Mutations at the interface between an antibody Fv and a DUF433 protein

The target was a bacterial DUF433 domain-containing protein: MSKESVIIEHIEITPGVLGGKPCISGHRIAVEYIAEMYLKMGISIEEIAGKYDLPLASVHAAMTYYYDHRQEIDRRTAESRARVEELKRNSPPSPLQEKLRAIRGE

The starting antibody Fv had these heavy and light chains: VH: QITLKESGPTLVKPTQTLTLTCTFSGFSLSTDGVGVSWIRQPPGKALEWLASITRKDSKFNNPSLKSRLTVTKDTSKNQVVLTMTNMDPVDTATYYCARTRKGDFKFGDFEVWGQGTLVTVSS VL: DIQMTQSPSSLSTSVGDRVTITCRASQGIFDSLAWYQQKPGKAPKLLIYAADNLQSGVASRFSGSGSGTDFTFTISSLQPEDVATYFCQQDFFLSTTFGQGTKLEIK

Computed backbone of the complex, before any changes:
Amino acid sequence: MSKESVIIEHIEITPGVLGGKPCISGHRIAVEYIAEMYLKMGISIEEIAGKYDLPLASVHAAMTYYYDHRQEIDRRTAESRARVEELKRNSPPSPLQEKLRAIRGE
Amino acid sequence: QITLKESGPTLVKPTQTLTLTCTFSGFSLSTDGVGVSWIRQPPGKALEWLASITRKDSKFNNPSLKSRLTVTKDTSKNQVVLTMTNMDPVDTATYYCARTRKGDFKFGDFEVWGQGTLVTVSS
Amino acid sequence: DIQMTQSPSSLSTSVGDRVTITCRASQGIFDSLAWYQQKPGKAPKLLIYAADNLQSGVASRFSGSGSGTDFTFTISSLQPEDVATYFCQQDFFLSTTFGQGTKLEIK
């Protein structure tokens, strides 16, 4: 008997949904949200599944997808943060900031 | 048409237990994959999330109030019940129940709200 | 716990003006932010979800932007019926937190 490959689809990319981020199938829940909660915040798989009303299999699939695509997902997150930080640096100073600069002679 | 309505006492004394019932129609917690939440608002103040319950009976309480809150559901009656112990005058607020958007975060994006019920806590 | 800080706390401006309200999260919340409108004696109304998505049935003069910690809500041209208090809300963590609100009035 030959081996049979099986694929269980839990993750999808839909144009226009969260900017095309990988999401739990049928939901607007990005894989990166689940990875952040699990890896950085220490929130359990069961708690994540409860919050989003998801099957445990979907949450585990999100982590599997994250590990298989970690370099790309982390790169996109870092690039997105860098754009936000650049926009914040280009924002006009607040009136308080202008007053403080004047006091300091800037 | 989706509706939610809060019911229960409008006046309680300090130390008493408050029990509020949210009765809803136009959706079911047993099949629709949405959550029902309780939110309160003291007069003239900000909204405060209290508790949420999902169709899978996952329950989440505001950690600042966790020991005082119990949320339960009766899916056959389309009801969610909030119990809050040891009421104090600072708990005087309008209490809302609300439903989340389908397919979004369970505890936010409160798409449909009840009209709210004012609960006054005084001697 | 996540703090949501809105600015300004109140705002008075004219019909037709552009209105901007900001909201800052004490920690990163990705795009998990909503905006609500509340009129006196009424329940809040969802306007914007996931930072920049307009809720069905909401006028196109309302918009949202931002990600991470800094978010902006805009009314492109203020109408008389927009007098209300506006709230932001984060929904990323196991709890959900509202900003303190911005009261919007017309001069």

The site comprised a helical surface, including Tyr33, Met37, Met41 and Glu47 to Tyr52, and loop residues such as His27, Arg28, Ile43 and Asp53. Initially, CDR-H2 lay against Gly50, Lys51 and Asp53, CDR-H3 against Lys51 and Tyr52, and the light-chain loops against the surface from Glu32 to Lys51. Antibody residues are labelled heavy or light, and unlabelled residues belong to the target. Numbering is sequential along each chain. All structures and binding outcomes were computed, and none came from an assay.

1. Heavy T54I and light D31S replaced a threonine that grazed Gly50 and Asp53 and an aspartate that grazed Tyr33. Predicted binding fell far below that of the starting design. No reliable pose emerged, and such marginal contacts did not explain the loss.

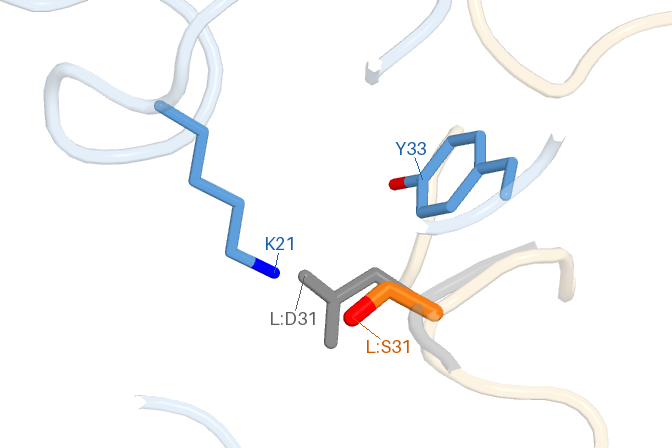
Light D31S overlaid on the earlier pose near Lys21 and Tyr33, with the old side chain gray, the new one orange and target residues blue. The close-ups each come from a single predicted structure, whose polar contacts are dashed; some don't hold up in repeat predictions, and the text doesn't count them.

2. Heavy K106Y and light L94M changed a lysine resting on Tyr52 and a leucine set against Ile43, Glu47 and Lys51. The variant was predicted to associate less readily than the start. Its placement was uncertain, although flexible methionine may have fitted less snugly than branched leucine.

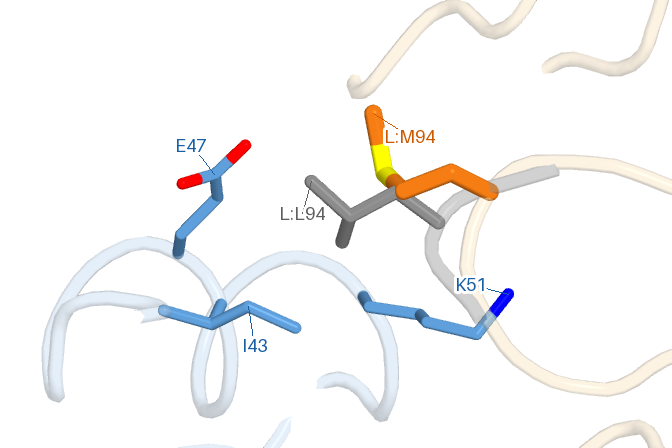
Light L94M beside Ile43, Glu47 and Lys51.

3. Heavy F105M removed an aromatic ring that lay against Tyr52. The mutation appeared neutral for predicted binding and was not kept. Methionine made no persistent target contact, suggesting that the ring's packing was dispensable, though light Arg24 also lost a potentially repulsive approach to Lys88.

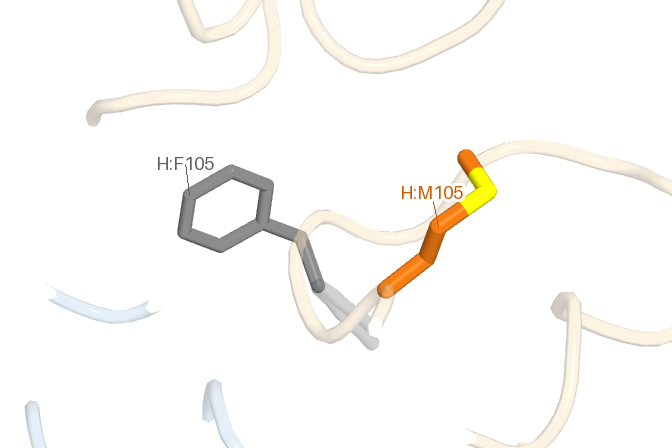
Heavy F105M, with the old binder overlaid on the new pose and no target residue close enough to draw.

4. Heavy F105L replaced the same ring on Tyr52, while light Y49F altered a framework residue with no lasting target contact. The predicted outcome was a loss of affinity relative to the start. The leucine settled against His27 and light Phe49 remained unengaged, leaving no clear structural cause.

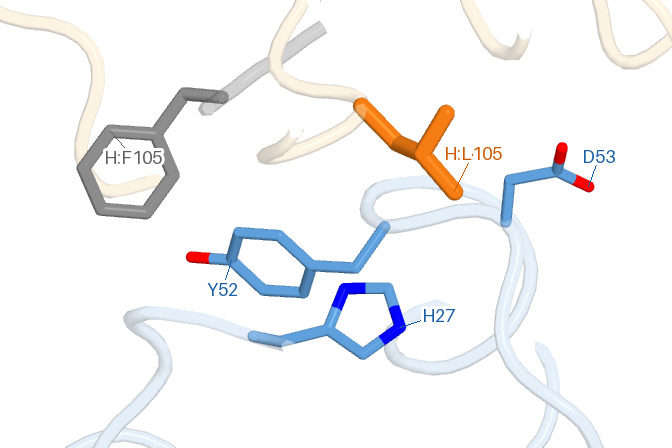
Heavy F105L near His27, Tyr52 and Asp53, with the old binder overlaid on the new pose.

5. Heavy G103K and heavy F105Y changed a glycine that brushed His27 and the phenylalanine on Tyr52. The variant was predicted to bind far worse than the start. It could not be placed reliably. Glycine permits backbone angles that other residues resist, so lysine may have distorted CDR-H3.

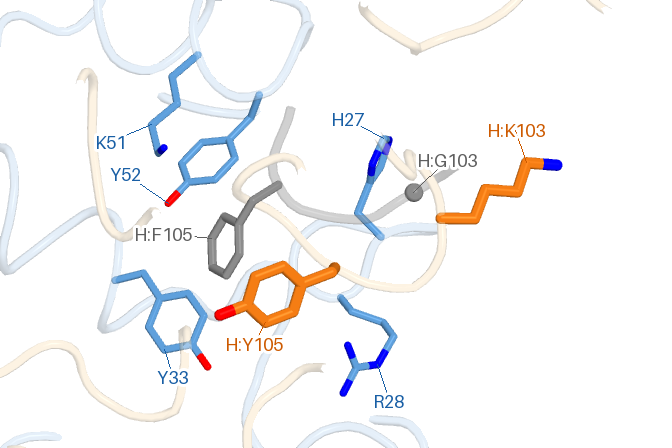
Heavy G103K and F105Y overlaid on the earlier pose near His27, Arg28 and Tyr52.

6. Heavy G103K, beside His27, was next paired with heavy F107I, which removed a ring lying on Lys51. Together they were expected to lower affinity greatly, leaving the start as the best design so far. The pose was again unresolved. The shared lysine was the likeliest cause, although it was never tested alone.

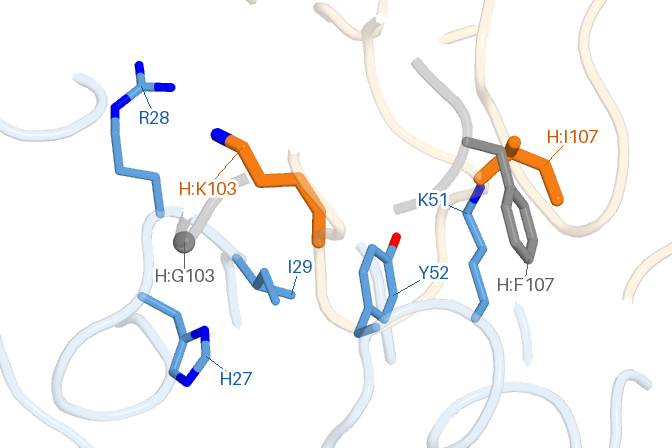
Heavy G103K and F107I overlaid on the earlier pose near His27, Arg28 and Lys51.

7. Heavy D104E lengthened an aspartate that scarcely reached Arg28, and light F93Y changed a residue that leaned on Met41 and formed a backbone hydrogen bond to Lys51. Predicted binding rose, and both mutations were carried forward. The glutamate packed against Arg28, the tyrosine preserved the earlier contacts, and heavy Lys56 gained a salt bridge with Asp53. Either mutation could have been responsible.

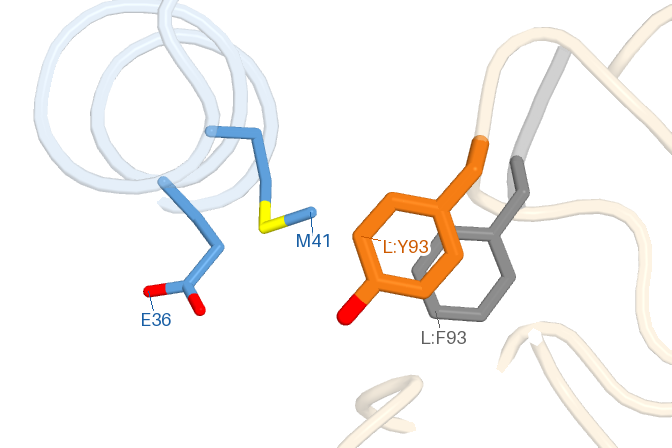
Light F93Y beside Glu36 and Met41.

8. Light D91N neutralized an aspartate with a backbone hydrogen bond to Lys51, and light L94A shortened the leucine on Ile43 and Glu47. The variant was predicted to associate far less readily than the best design so far. No dependable pose was obtained, but lost hydrophobic packing and weaker attraction to Lys51 were both plausible causes.

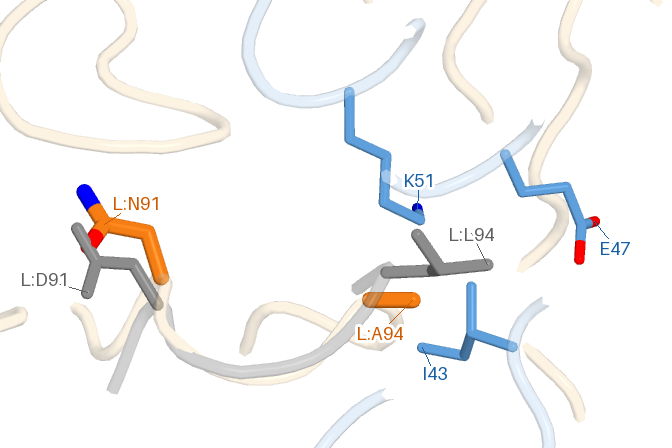
Light D91N and L94A near Ile43, Glu47 and Lys51.

9. Heavy G33R placed arginine in CDR-H1, where glycine had only skimmed Asp53. This amounted to a gain in predicted binding and was retained. The arginine packed against Asp53, formed a salt bridge with it, and hydrogen-bonded to the backbone of Tyr52 and Asp53. Its reach and positive charge probably suited this acidic spot. Heavy Glu104 also gained contact with His27 and a hydrogen bond to the Arg28 backbone.

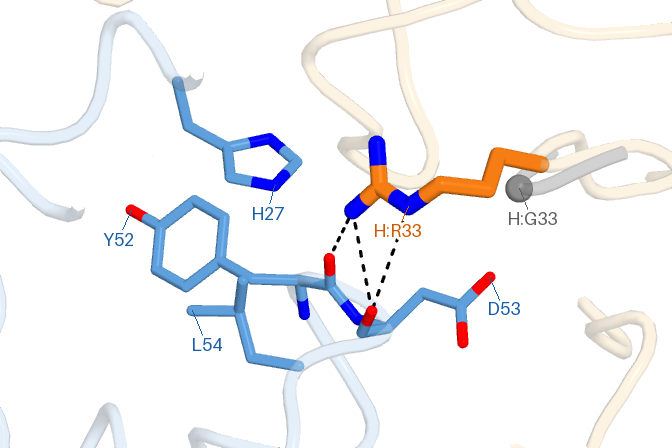
Heavy G33R among His27, Tyr52, Asp53 and Leu54.

10. Heavy R55N and heavy S58N replaced an arginine salt-bridged to Asp53 and a serine against Gly50. The prediction was a loss of affinity relative to variant 9. Heavy Asn58 still met Gly50, but heavy Asn55 hardly reached Asp53, so the missing charge pair was the likely cause.

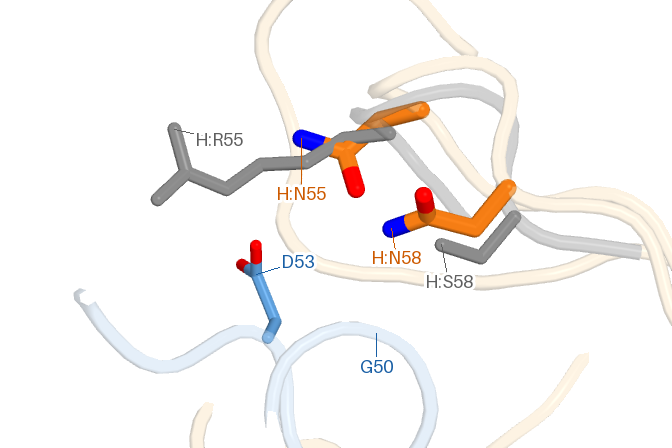
Heavy R55N and S58N beside Gly50 and Asp53.

11. Light D31G removed an aspartate by then hydrogen-bonded to Tyr33, and light Y93W enlarged the ring on Met41. The variant was modelled as binding far worse than variant 9. Tryptophan kept the earlier contacts and reached Ile43, but glycine lost the bond to Tyr33, and heavy Arg33 loosened its hold on Asp53. The lost bond, the added bulk or both may have unsettled the interface.

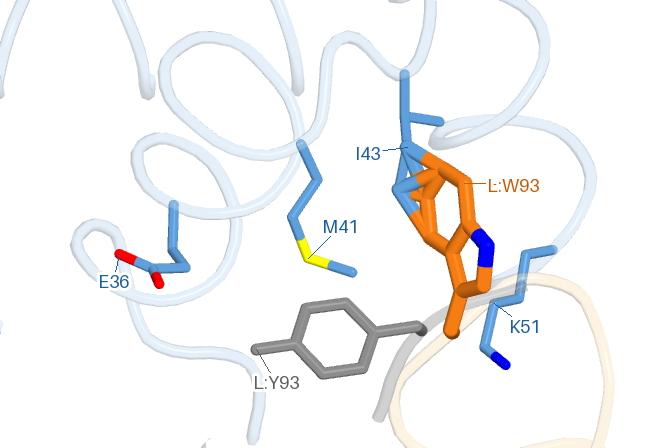
Light Y93W among Glu36, Met41, Ile43 and Lys51.

12. Heavy F60W and heavy K106I changed a phenylalanine on Gly50 and Lys51 and the lysine on Tyr52. They were expected to leave affinity about the same and were not kept. Tryptophan met Glu47 and Gly50, isoleucine met Lys51 and Asp53, and heavy Ser58 left Gly50, in an apparently even exchange.

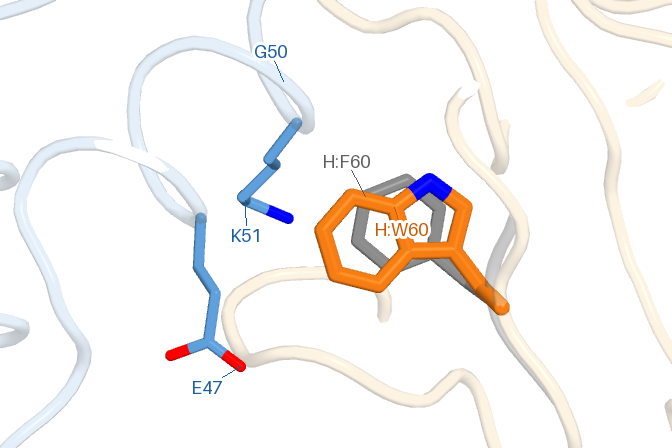
Heavy F60W beside Glu47, Gly50 and Lys51.

13. Heavy E104Y replaced the glutamate that lay against His27 and Arg28 and hydrogen-bonded to the Arg28 backbone. Predicted binding went down relative to variant 9. Tyrosine kept the packing but not the bond, and light Phe92 lost a backbone hydrogen bond to Lys51. An acidic side chain probably suited this basic target loop better.

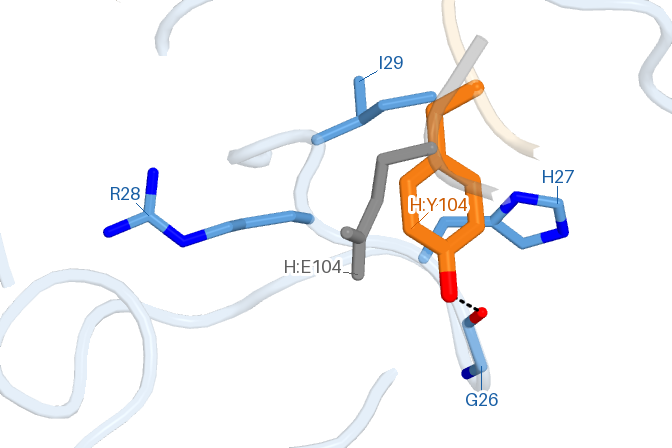
Heavy E104Y beside Gly26, His27, Arg28 and Ile29.

14. Heavy F107Y added a hydroxyl to the ring on Lys51, and light L94S replaced the leucine on Ile43 and Glu47. Computed association was far less favorable than for variant 9. Tyrosine gained a hydrogen bond to the Lys51 backbone, but serine merely grazed Lys51, and heavy Arg33 and heavy Arg55 no longer packed against Asp53. Losing the leucine's hydrophobic surface may have outweighed the new bond.

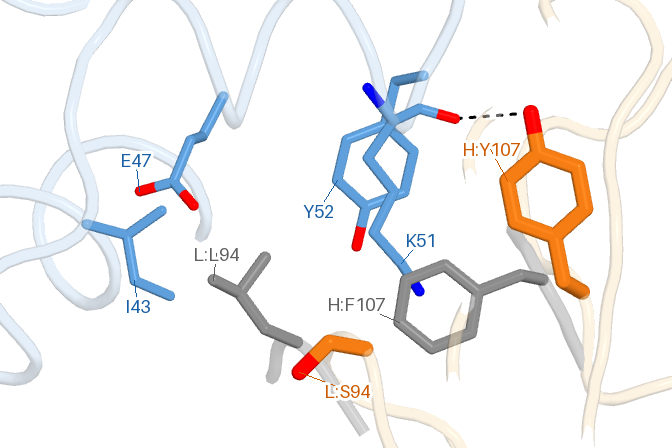
Heavy F107Y and light L94S near Ile43, Glu47, Lys51 and Tyr52.

15. Light L94Q alone changed the leucine on Ile43 and Glu47. It represented a large loss in predicted binding compared with variant 9. No trustworthy pose emerged. A polar amide probably suited Ile43 poorly, and the earlier methionine, alanine and serine variants were consistent with a need for leucine's shape as well as its hydrophobicity.

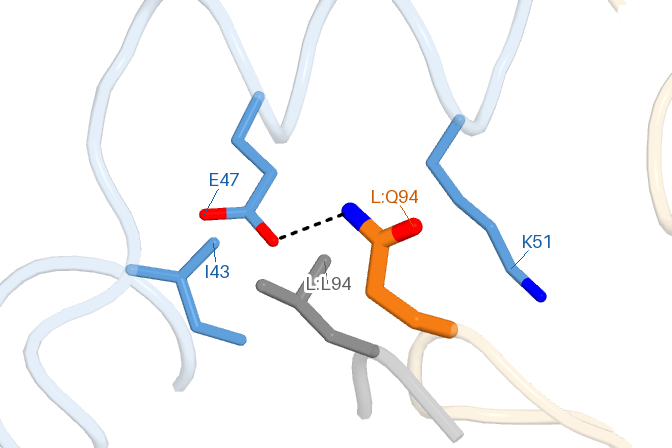
Light L94Q beside Ile43, Glu47 and Lys51.

16. Heavy E104D restored aspartate at the contact with His27 and Arg28, while light Y93G removed the ring on Met41. The predicted outcome was a gain of affinity over variant 9, and both mutations were kept. Aspartate retained the Arg28 backbone bond, hydrogen-bonded to His27 and reached Ile29. Glycine preserved the backbone bond to Lys51, while light Phe92 lost its own but took up contact with Met41. Glycine may have let CDR-L3 settle more comfortably, although neither mutation was isolated.

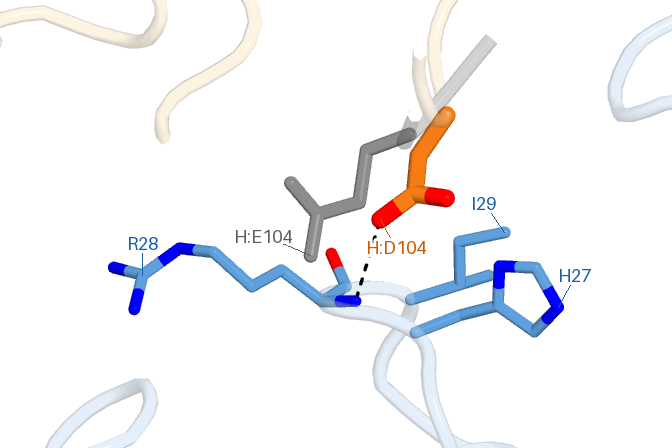
Heavy E104D beside His27, Arg28 and Ile29.

Variant 16 was the best overall, with a confidently modelled interface and far better predicted binding than the start, from which it differed only by heavy G33R and light F93G.

Its sequence was: VH: QITLKESGPTLVKPTQTLTLTCTFSGFSLSTDRVGVSWIRQPPGKALEWLASITRKDSKFNNPSLKSRLTVTKDTSKNQVVLTMTNMDPVDTATYYCARTRKGDFKFGDFEVWGQGTLVTVSS VL: DIQMTQSPSSLSTSVGDRVTITCRASQGIFDSLAWYQQKPGKAPKLLIYAADNLQSGVASRFSGSGSGTDFTFTISSLQPEDVATYFCQQDFGLSTTFGQGTKLEIK

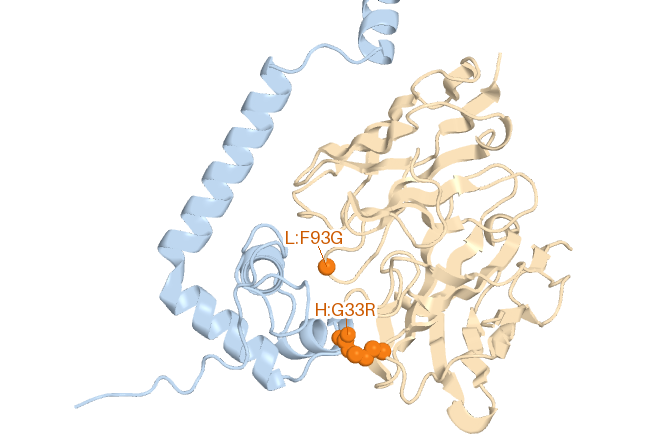
The final complex, with the target pale blue, the binder pale orange and side chains differing from the start as orange spheres.

Taken together, the predictions favored positive side chains around Asp53, supplied by heavy Arg33, heavy Arg55 and heavy Lys56, and an acidic residue at heavy 104 facing His27 and Arg28. They favored leucine at light 94 against Ile43 and Glu47. Light 93 needed no ring, since it bonded to Lys51 through the backbone. The best design also retained light Asp31 at Tyr33, and light Asp91, heavy Phe60 and heavy Phe107 around Lys51, though their individual contributions were not resolved. Light Phe30 and light Phe92 covered the helix bearing Tyr33 but were never varied. The predictions disfavored replacing light Leu94 or placing tyrosine at heavy 104. On the weaker evidence of paired mutations, they also argued against lysine at heavy 103 and against removing heavy Arg55 or light Asp31.